# Refining a nanobody against a Rhodopirellula DUF6966 protein

The target is a DUF6966 domain-containing protein from Rhodopirellula sallentina, and the binder is a 122-residue nanobody. The site consists mainly of two loops, both carrying aspartates, bordered by helix and strand.

Target sequence: MNPEHRAAQLQTLIERLRRLVPILTADADCVWARHFANCLHRAETFADGFTQDDLNGLSSSVMSVYGGMGSFNDYVAYGAGGRPVDGFAGLCGDVYDAALNLRVIEAQP

Starting nanobody: QVQLQESGGGLVQAGGSLRLSCAASGNISRFHGLGWYRQAPGKERELVAGITRHGYTKYADSVKGRFTISRDNAKNTVYLQMNSLKPEDTAVYYCAVSLKNGGWLEEFMDYWGQGTQVTVSS

Here is the predicted structure of the unmutated complex.
């Protein structure tokens, strides 16, 4: 992949995180908000230059909380009135996919 | 400081039922996450079921359809109804609660009970 393609992939992750982080920080008790805010900050520090190791590390950090039961996969964001935020699960998947696209790894089963 | 006390464990034949209770010394409505965990001999402790203050529930795949978590805020108690028990459900069962929202990973749980033994004979 050429550097311009990598920069576009990084910008995609940044845009997805900029949508996710405000939703999480609106929930003062959210355990995931600080993690994703830190990921966004790291991603933004790479806007002026990065290595593939930087991108792999960022990807690993984002993806590290997408685990099994009890992980971020089980978090549900609630808006005013106690209703789930529309499209939240899709956004969480979009963040995961954008992080995965930054990696240079072998295909996994 | 909140103290949690599990009860309702014991010996039961496969196919049987048990109801675990977790009584809290304080108001459980302030906790976002309440959960039941179990630890079988020689294994790591695992989340079995979780419930949020909004009523959202999650279950381990191995217990879905057989176990039901519930809470009664007026009694400051969390329950685990366990039906169709199997020998592999044998473990010490722990309840735990969190002031934080979003996770039932052990590192996010603020208070733990001491556990109650469940033994399912074949």
């Amino acid at each position: 992949m050429n550097p311009e393609h990598r920069a576009a992939q990084l910008q995609t992750l940044i845009e997805r995180l900029r949508r996710l982080v405000p939703i999480l920080t609106a929930d003062a008790d959210c355990v995931w908000a600080r993690h994703f805010a830190n990921c966004l900050h790291r991603a933004e520090t790479f806007a002026d230059g990065f290595t593939q190791d930087d991108l792999n590390g960022l990807s690993s950090s984002v993806m590290s909380v997408y685990g099994g039961m009890g992980s971020f996969n089980d978090y549900v964001a609630y808006g005013a009135g106690g209703r789930p935020v529309d499209g939240f699960a899709g956004l969480c998947g979009d963040v995961y996919d954008a992080a995965l696209n930054l990696r240079v790894i072998e295909a996994q089963p | 400081q909140v103290q949690l006390q599990e009860s309702g464990g014991g010996l039961v034949q496969a196919g049987g039922s048990l109801r675990l209770s977790c009584a809290a010394s304080g108001n459980i409505s302030r906790f976002h996450g309440l959960g039941w965990y179990r630890q079988a001999p020689g294994k790591e402790r695992e989340l079995v079921a979780g419930i949020t203050r909004h009523g959202y529930t999650k279950y381990a795949d191995s217990v879905k359809g057989r176990f039901t978590i519930s809470r009664d805020n007026a009694k400051n108690t969390v329950y685990l109804q366990m039906n169709s028990l199997k020998p592999e459900d044998t473990a010490v069962y722990y309840c735990a609660v969190s002031l934080k929202n979003g996770g039932w990973l052990e590192e996010f749980m603020d208070y733990w009970g001491q556990g109650t033994q469940v033994t399912v004979s074949s």

All structures and binding changes here are computed, not measured. Numbering runs sequentially along each chain, without an antibody scheme.

Initially, the binder's CDR3 lies across the target's Asp27–Trp32 stretch and reaches Gly70, Asp74 and Tyr75. CDR2 meets the target's Asp74, Val76 and Tyr78, CDR1 touches Asp29, and the framework rests against Met69. Mutations always refer to the binder, and each candidate is built on the incumbent, the best design so far.

## 1. Y56I + N101E + G103Y

When introduced into this binder, Y56I + N101E + G103Y is predicted to impair binding severely. The candidate has no reliable pose, so its contacts are unknown. In the incumbent, CDR2's Tyr56 lies against the target's Val76, while in CDR3 Asn101 hydrogen-bonds to Asp27 and Gly103 grazes Gly70. Glutamate beside an aspartate may be repelled, and tyrosine may not fit where glycine sat.

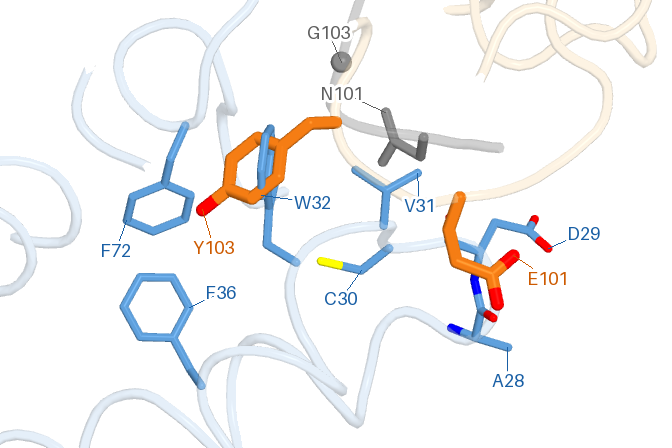
N101E and G103Y overlaid on the earlier pose near the target's Asp29, Val31 and Trp32, with old side chains gray, new ones orange and target residues blue. Only one of the repeated predictions is pictured each time, with dashes for its possible hydrogen bonds; the description keeps to bonds found in a majority of the models.

## 2. T52N + K58H + N101S

Predicted binding after T52N + K58H + N101S is stronger. In CDR2, Asn52 hydrogen-bonds to the target's Tyr78, which threonine only brushed. His58 trades lysine's salt bridge with Asp74 for a hydrogen bond and adds packing against Met69. Ser101 gives up Tyr75 but keeps the bond to Asp27 and the backbone pairing with Asp29 and Val31.

Elsewhere, the binder's Tyr56 gains packing and a hydrogen bond with Asp74, while its Trp104 loses a backbone bond to Gly70. The richer CDR2 contacts may explain the gain, though no mutation is isolated. This candidate becomes the incumbent.

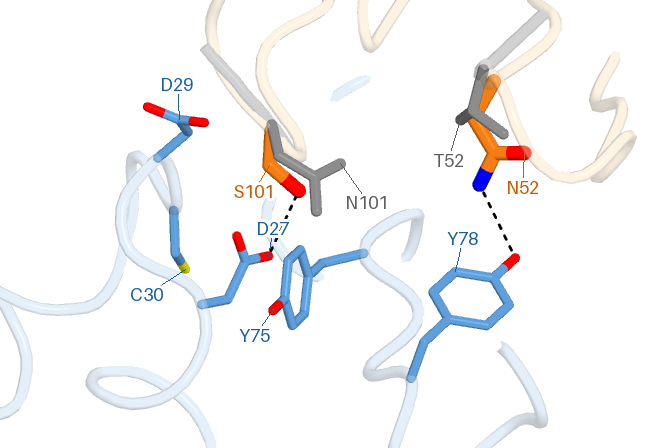
N101S and T52N with the target's Asp27, Asp29, Tyr75 and Tyr78.

## 3. N52E + F108L

Given N52E + F108L, modelled binding drops sharply, and no dependable complex emerges. Glutamate lengthens and charges the side chain that bonded to the target's Tyr78, perhaps unwelcome on an already acidic surface. Leucine shrinks CDR3's Phe108, which covered Val31 and Trp32. This pair alone cannot show which change matters.

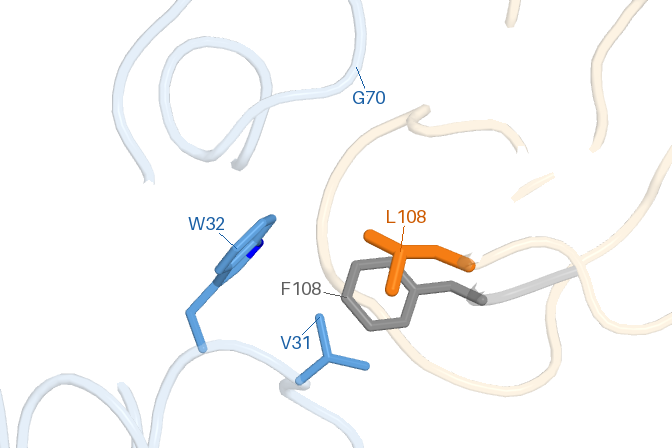
F108L beside the target's Val31, Trp32 and Gly70.

## 4. Y56R + G102R

The Y56R + G102R variant's predicted binding falls far short of the incumbent's, and its placement is uncertain. Arginine might seem suited to an acidic site, but at 56 it removes a ring that fits against the target's Asp74 and Val76. At 102 in CDR3, it may crowd the spot where glycine's backbone bonds to Trp32.

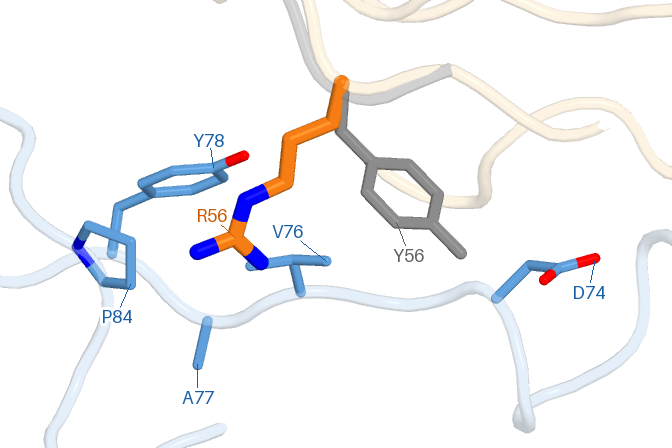
Y56R overlaid on the earlier pose, near the target's Asp74, Val76 and Tyr78.

## 5. Y56K + H58K + S101N

With Y56K + H58K + S101N, binding is expected to decrease relative to the incumbent. Lys58 restores the salt bridge to the target's Asp74 while still touching Met69, and Asn101 regains Tyr75. Lys56, however, keeps only Val76, losing tyrosine's packing and hydrogen bond with Asp74. That loss is a plausible cause, although the two reversions may contribute.

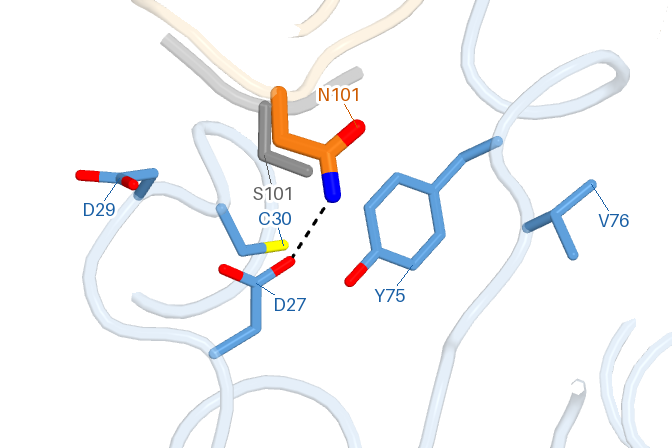
S101N with the target's Asp27, Asp29 and Tyr75.

## 6. W104F

Introducing W104F is predicted to improve binding. In CDR3, Trp104 packed against the target's Asp74. Phenylalanine keeps that contact, adds packing on Gly70 and recovers the backbone hydrogen bond to it. The binder's Leu105 also gains a backbone bond to Gly70 and contact with Ser71, and its framework Ala60 reaches Met69.

The smaller ring probably lets the two loops settle closer together. This single mutation earns the credit, and the candidate becomes the incumbent.

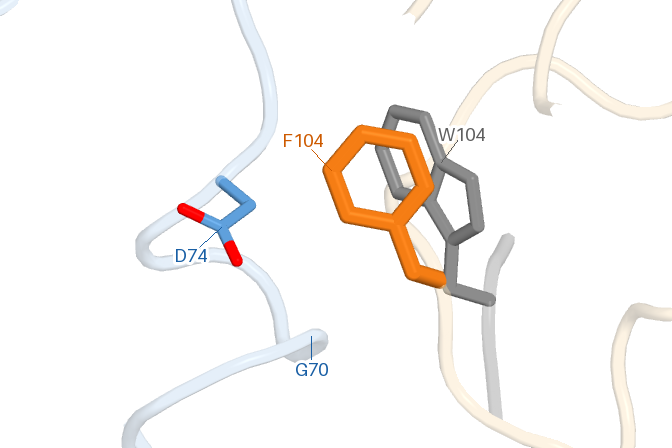
W104F beside the target's Gly70 and Asp74.

## 7. H32K + G103H

Computed binding after H32K + G103H is much weaker, with no convincing pose. CDR1's His32 had packed against and hydrogen-bonded to the target's Asp29, a fit that flexible lysine may not reproduce despite its complementary charge. Histidine at 103 adds a ring where glycine skims Gly70, Ser71 and Asp74, possibly with little room to spare.

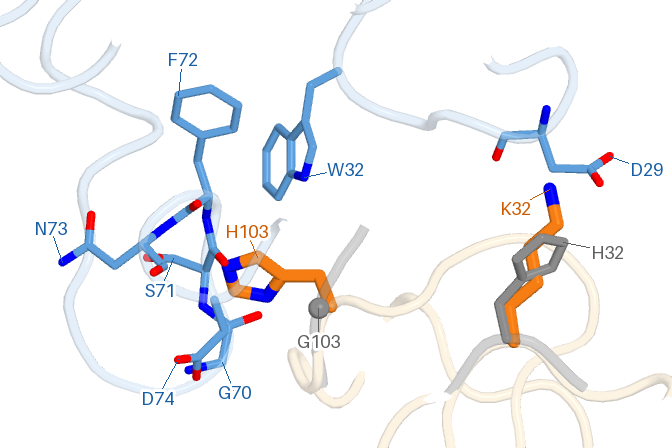
G103H and H32K overlaid on the earlier pose, near the target's Asp29, Gly70, Ser71 and Asp74.

## 8. N52Q

Given N52Q, predicted binding drops steeply. Glutamine offers the same amide as asparagine, one methylene farther out. It loses the hydrogen bond to the target's Tyr78 and bonds to the backbone of Asp74 instead. With nothing else mutated, this suggests that reach matters at 52, and that one hydrogen bond cannot simply stand in for another.

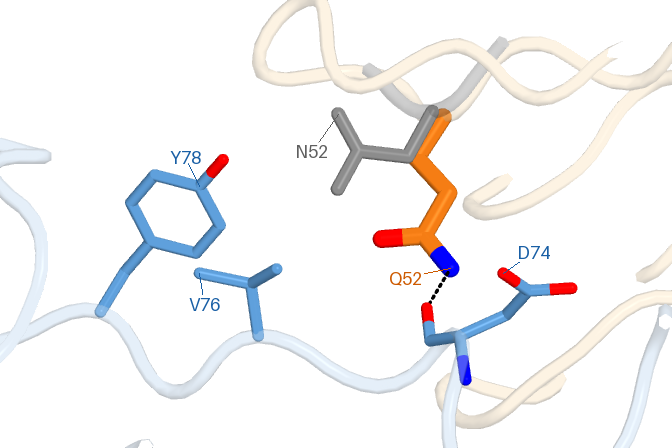
N52Q with the target's Asp74, Val76 and Tyr78.

## 9. S101T + G102S + F104M

The S101T + G102S + F104M variant is predicted to underperform the incumbent by a wide margin, and its interface cannot be resolved. Threonine adds a branch where the binder pairs with the target's Asp29 and Val31. Serine may restrict the glycine backbone that bonds to Trp32, and methionine removes the flat ring against Gly70 and Asp74. Each looks modest, but together they may distort CDR3.

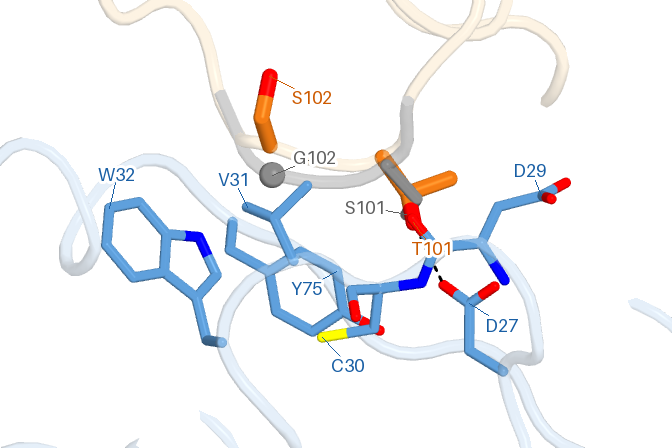
S101T and G102S with the target's Asp27, Asp29, Val31 and Trp32.

## 10. N52S + H54S + F104L

With N52S + H54S + F104L, binding is expected to fall far below the incumbent's. No trustworthy pose is found. Serine may be too short at 52 to reach the target's Tyr78, and at 54 it removes the CDR2 ring lying against Tyr78 and Gly82. Leucine at 104 stays hydrophobic but lacks phenylalanine's flat face.

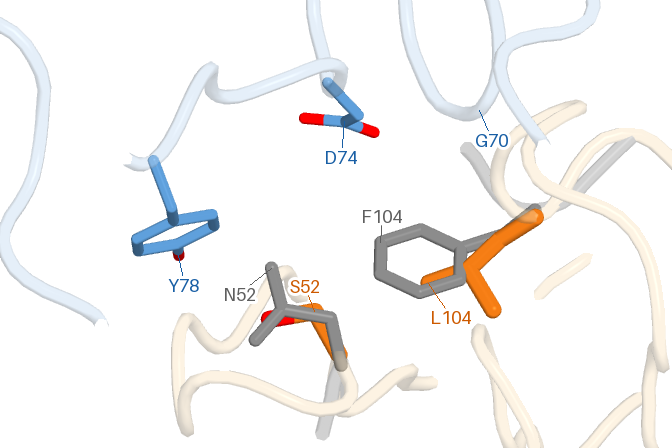
F104L and N52S overlaid on the earlier pose, near the target's Gly70, Asp74 and Tyr78.

## 11. Y59F + F104L + F108Y

In this binder, Y59F + F104L + F108Y is predicted to impair binding greatly, leaving the docking uncertain. CDR2's Tyr59 hardly touches the target's Met69, so losing its hydroxyl looks mild. Tyrosine at 108 brings a polar group toward the largely nonpolar Val31 and Trp32. F104L again accompanies a large predicted loss, making it a suspect without isolating it.

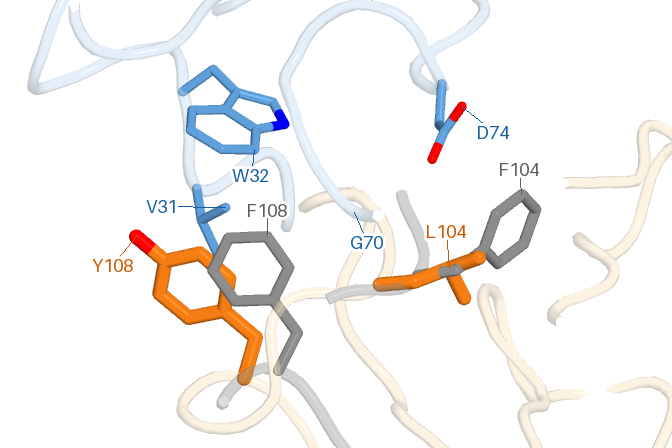
F108Y and F104L with the target's Val31, Trp32, Gly70 and Asp74.

## 12. L99F + G103R

Modelled binding after L99F + G103R is far weaker, and the binder has no settled position. CDR3's Leu99 only grazed the target's Asp29, so a larger ring has little obvious to gain. Arginine is another bulky replacement for Gly103, and may collide with the target's loop around Gly70 and Ser71.

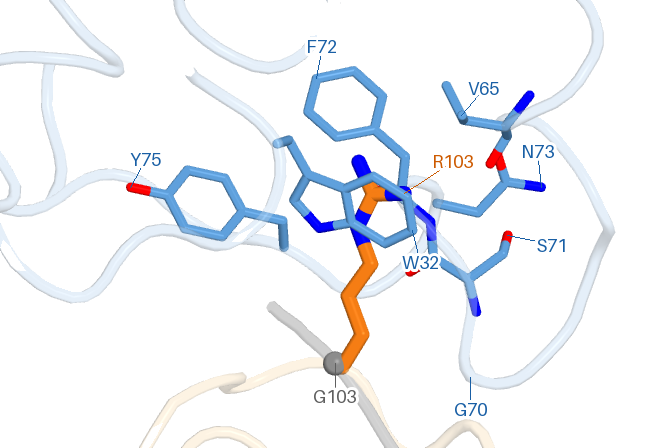
G103R overlaid on the earlier pose, near the target's Gly70, Ser71 and Phe72.

## 13. Y59L + F108L

Given Y59L + F108L, predicted binding rises. Leu59 remains in marginal contact with the target's Met69, while Leu108 keeps Val31 and lets go of Trp32. These contacts do not explain the gain. They do show that an aromatic ring at 108 is dispensable here, which shifts suspicion for candidate 3 toward N52E, although the background differs. Both leucines carry forward in the new incumbent.

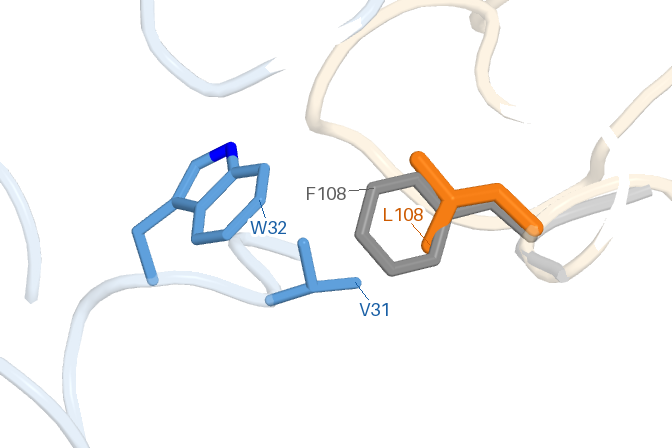
F108L beside the target's Val31 and Trp32.

## 14. Y56A + F104W

The Y56A + F104W variant's computed binding lies well below the incumbent's, a large loss. Alanine abandons tyrosine's contacts with the target's Asp74 and Val76 and merely brushes Tyr78. The binder's His58 also loses Met69. Tryptophan keeps the Gly70 and Asp74 contacts this time, so the contacts point toward Y56A, though candidate 6 suggests that F104W may cost something too.

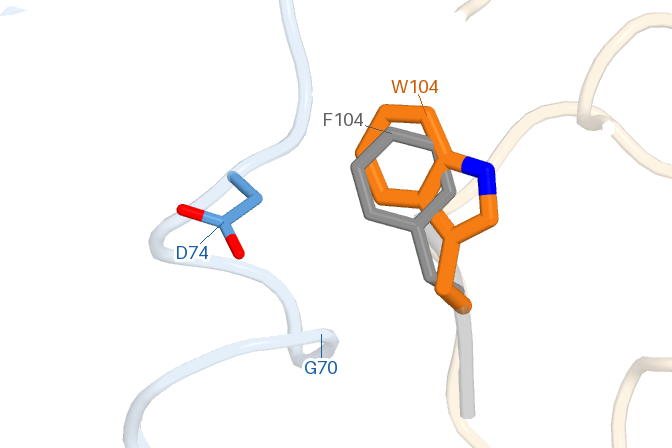
F104W beside the target's Gly70 and Asp74.

## 15. G102E + G103N

With G102E + G103N, binding is expected to decrease markedly, and no credible pose results. Both CDR3 glycines disappear, one from its backbone bond to the target's Trp32 and the other from beside Gly70, Ser71 and Asp74. Glycine allows close approach and unusual backbone angles, and this loop may need both.

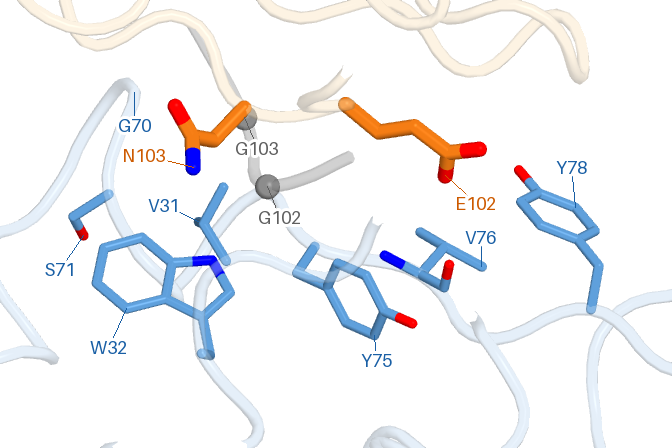
G102E and G103N overlaid on the earlier pose, near the target's Val31, Trp32, Gly70 and Ser71.

## 16. N52Q + H58W + G102F

Introducing N52Q + H58W + G102F is predicted to impair binding heavily, with no interface that can be read reliably. N52Q was already costly alone, when it lost the bond to the target's Tyr78. Tryptophan may be too large for histidine's place between Met69 and Asp74, and phenylalanine may crowd the approach to Trp32.

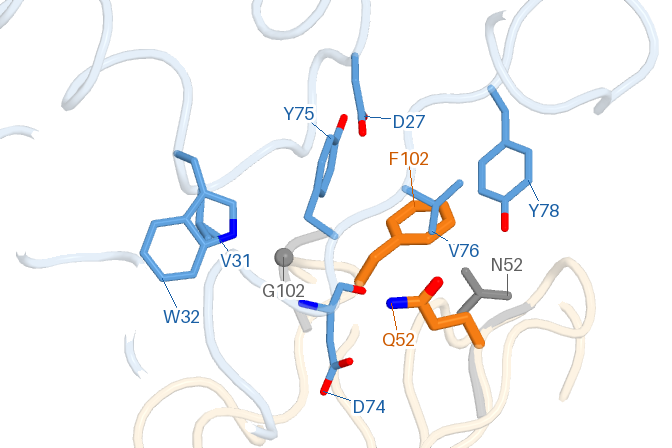
G102F and N52Q overlaid on the earlier pose, near the target's Trp32, Asp74 and Tyr78.

## What this target wants

The best design is candidate 13, which carries T52N + K58H + Y59L + N101S + W104F + F108L. Its modelled interface is confident, and its predicted binding is far stronger than the starting nanobody's.

Final sequence: QVQLQESGGGLVQAGGSLRLSCAASGNISRFHGLGWYRQAPGKERELVAGINRHGYTHLADSVKGRFTISRDNAKNTVYLQMNSLKPEDTAVYYCAVSLKSGGFLEELMDYWGQGTQVTVSS

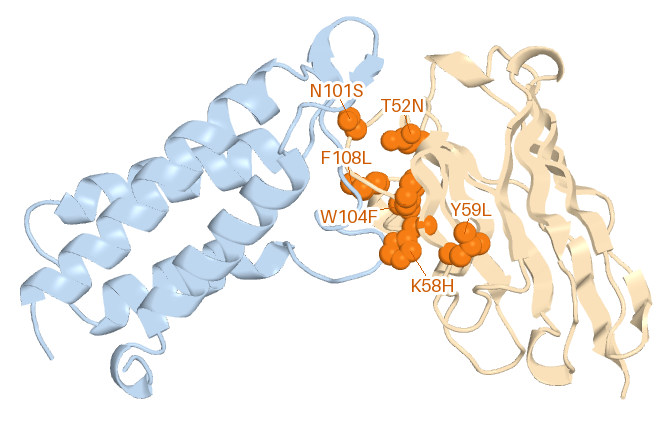
The final complex, with the target pale blue, the binder pale orange and side chains that differ from the start as orange spheres.

In CDR2, the predictions favor well-placed hydrogen-bonding side chains: Asn52 and His54 at the target's Tyr78, Tyr56 across Asp74 and Val76, and His58 between Asp74 and Met69. CDR1's His32 bonds to Asp29, while framework Leu47 and Ala60 give Met69 nonpolar company.

In CDR3, they favor close backbone contact. A small polar residue at 101 bonds to the target's Asp27 and pairs with Asp29 and Val31, leaving Gly102 and Gly103 to pass close to the surface. Phenylalanine suits 104 better than tryptophan, joining Leu105 against Gly70, and leucine at 108 suffices to pack against Val31.

The predictions argue against lengthening Asn52, removing the rings at 56 and 104, replacing either glycine, or adding positive charge simply because the site is acidic. Only the preferences at 52 and 104 have support from single mutations, and the rest are inferred from combinations.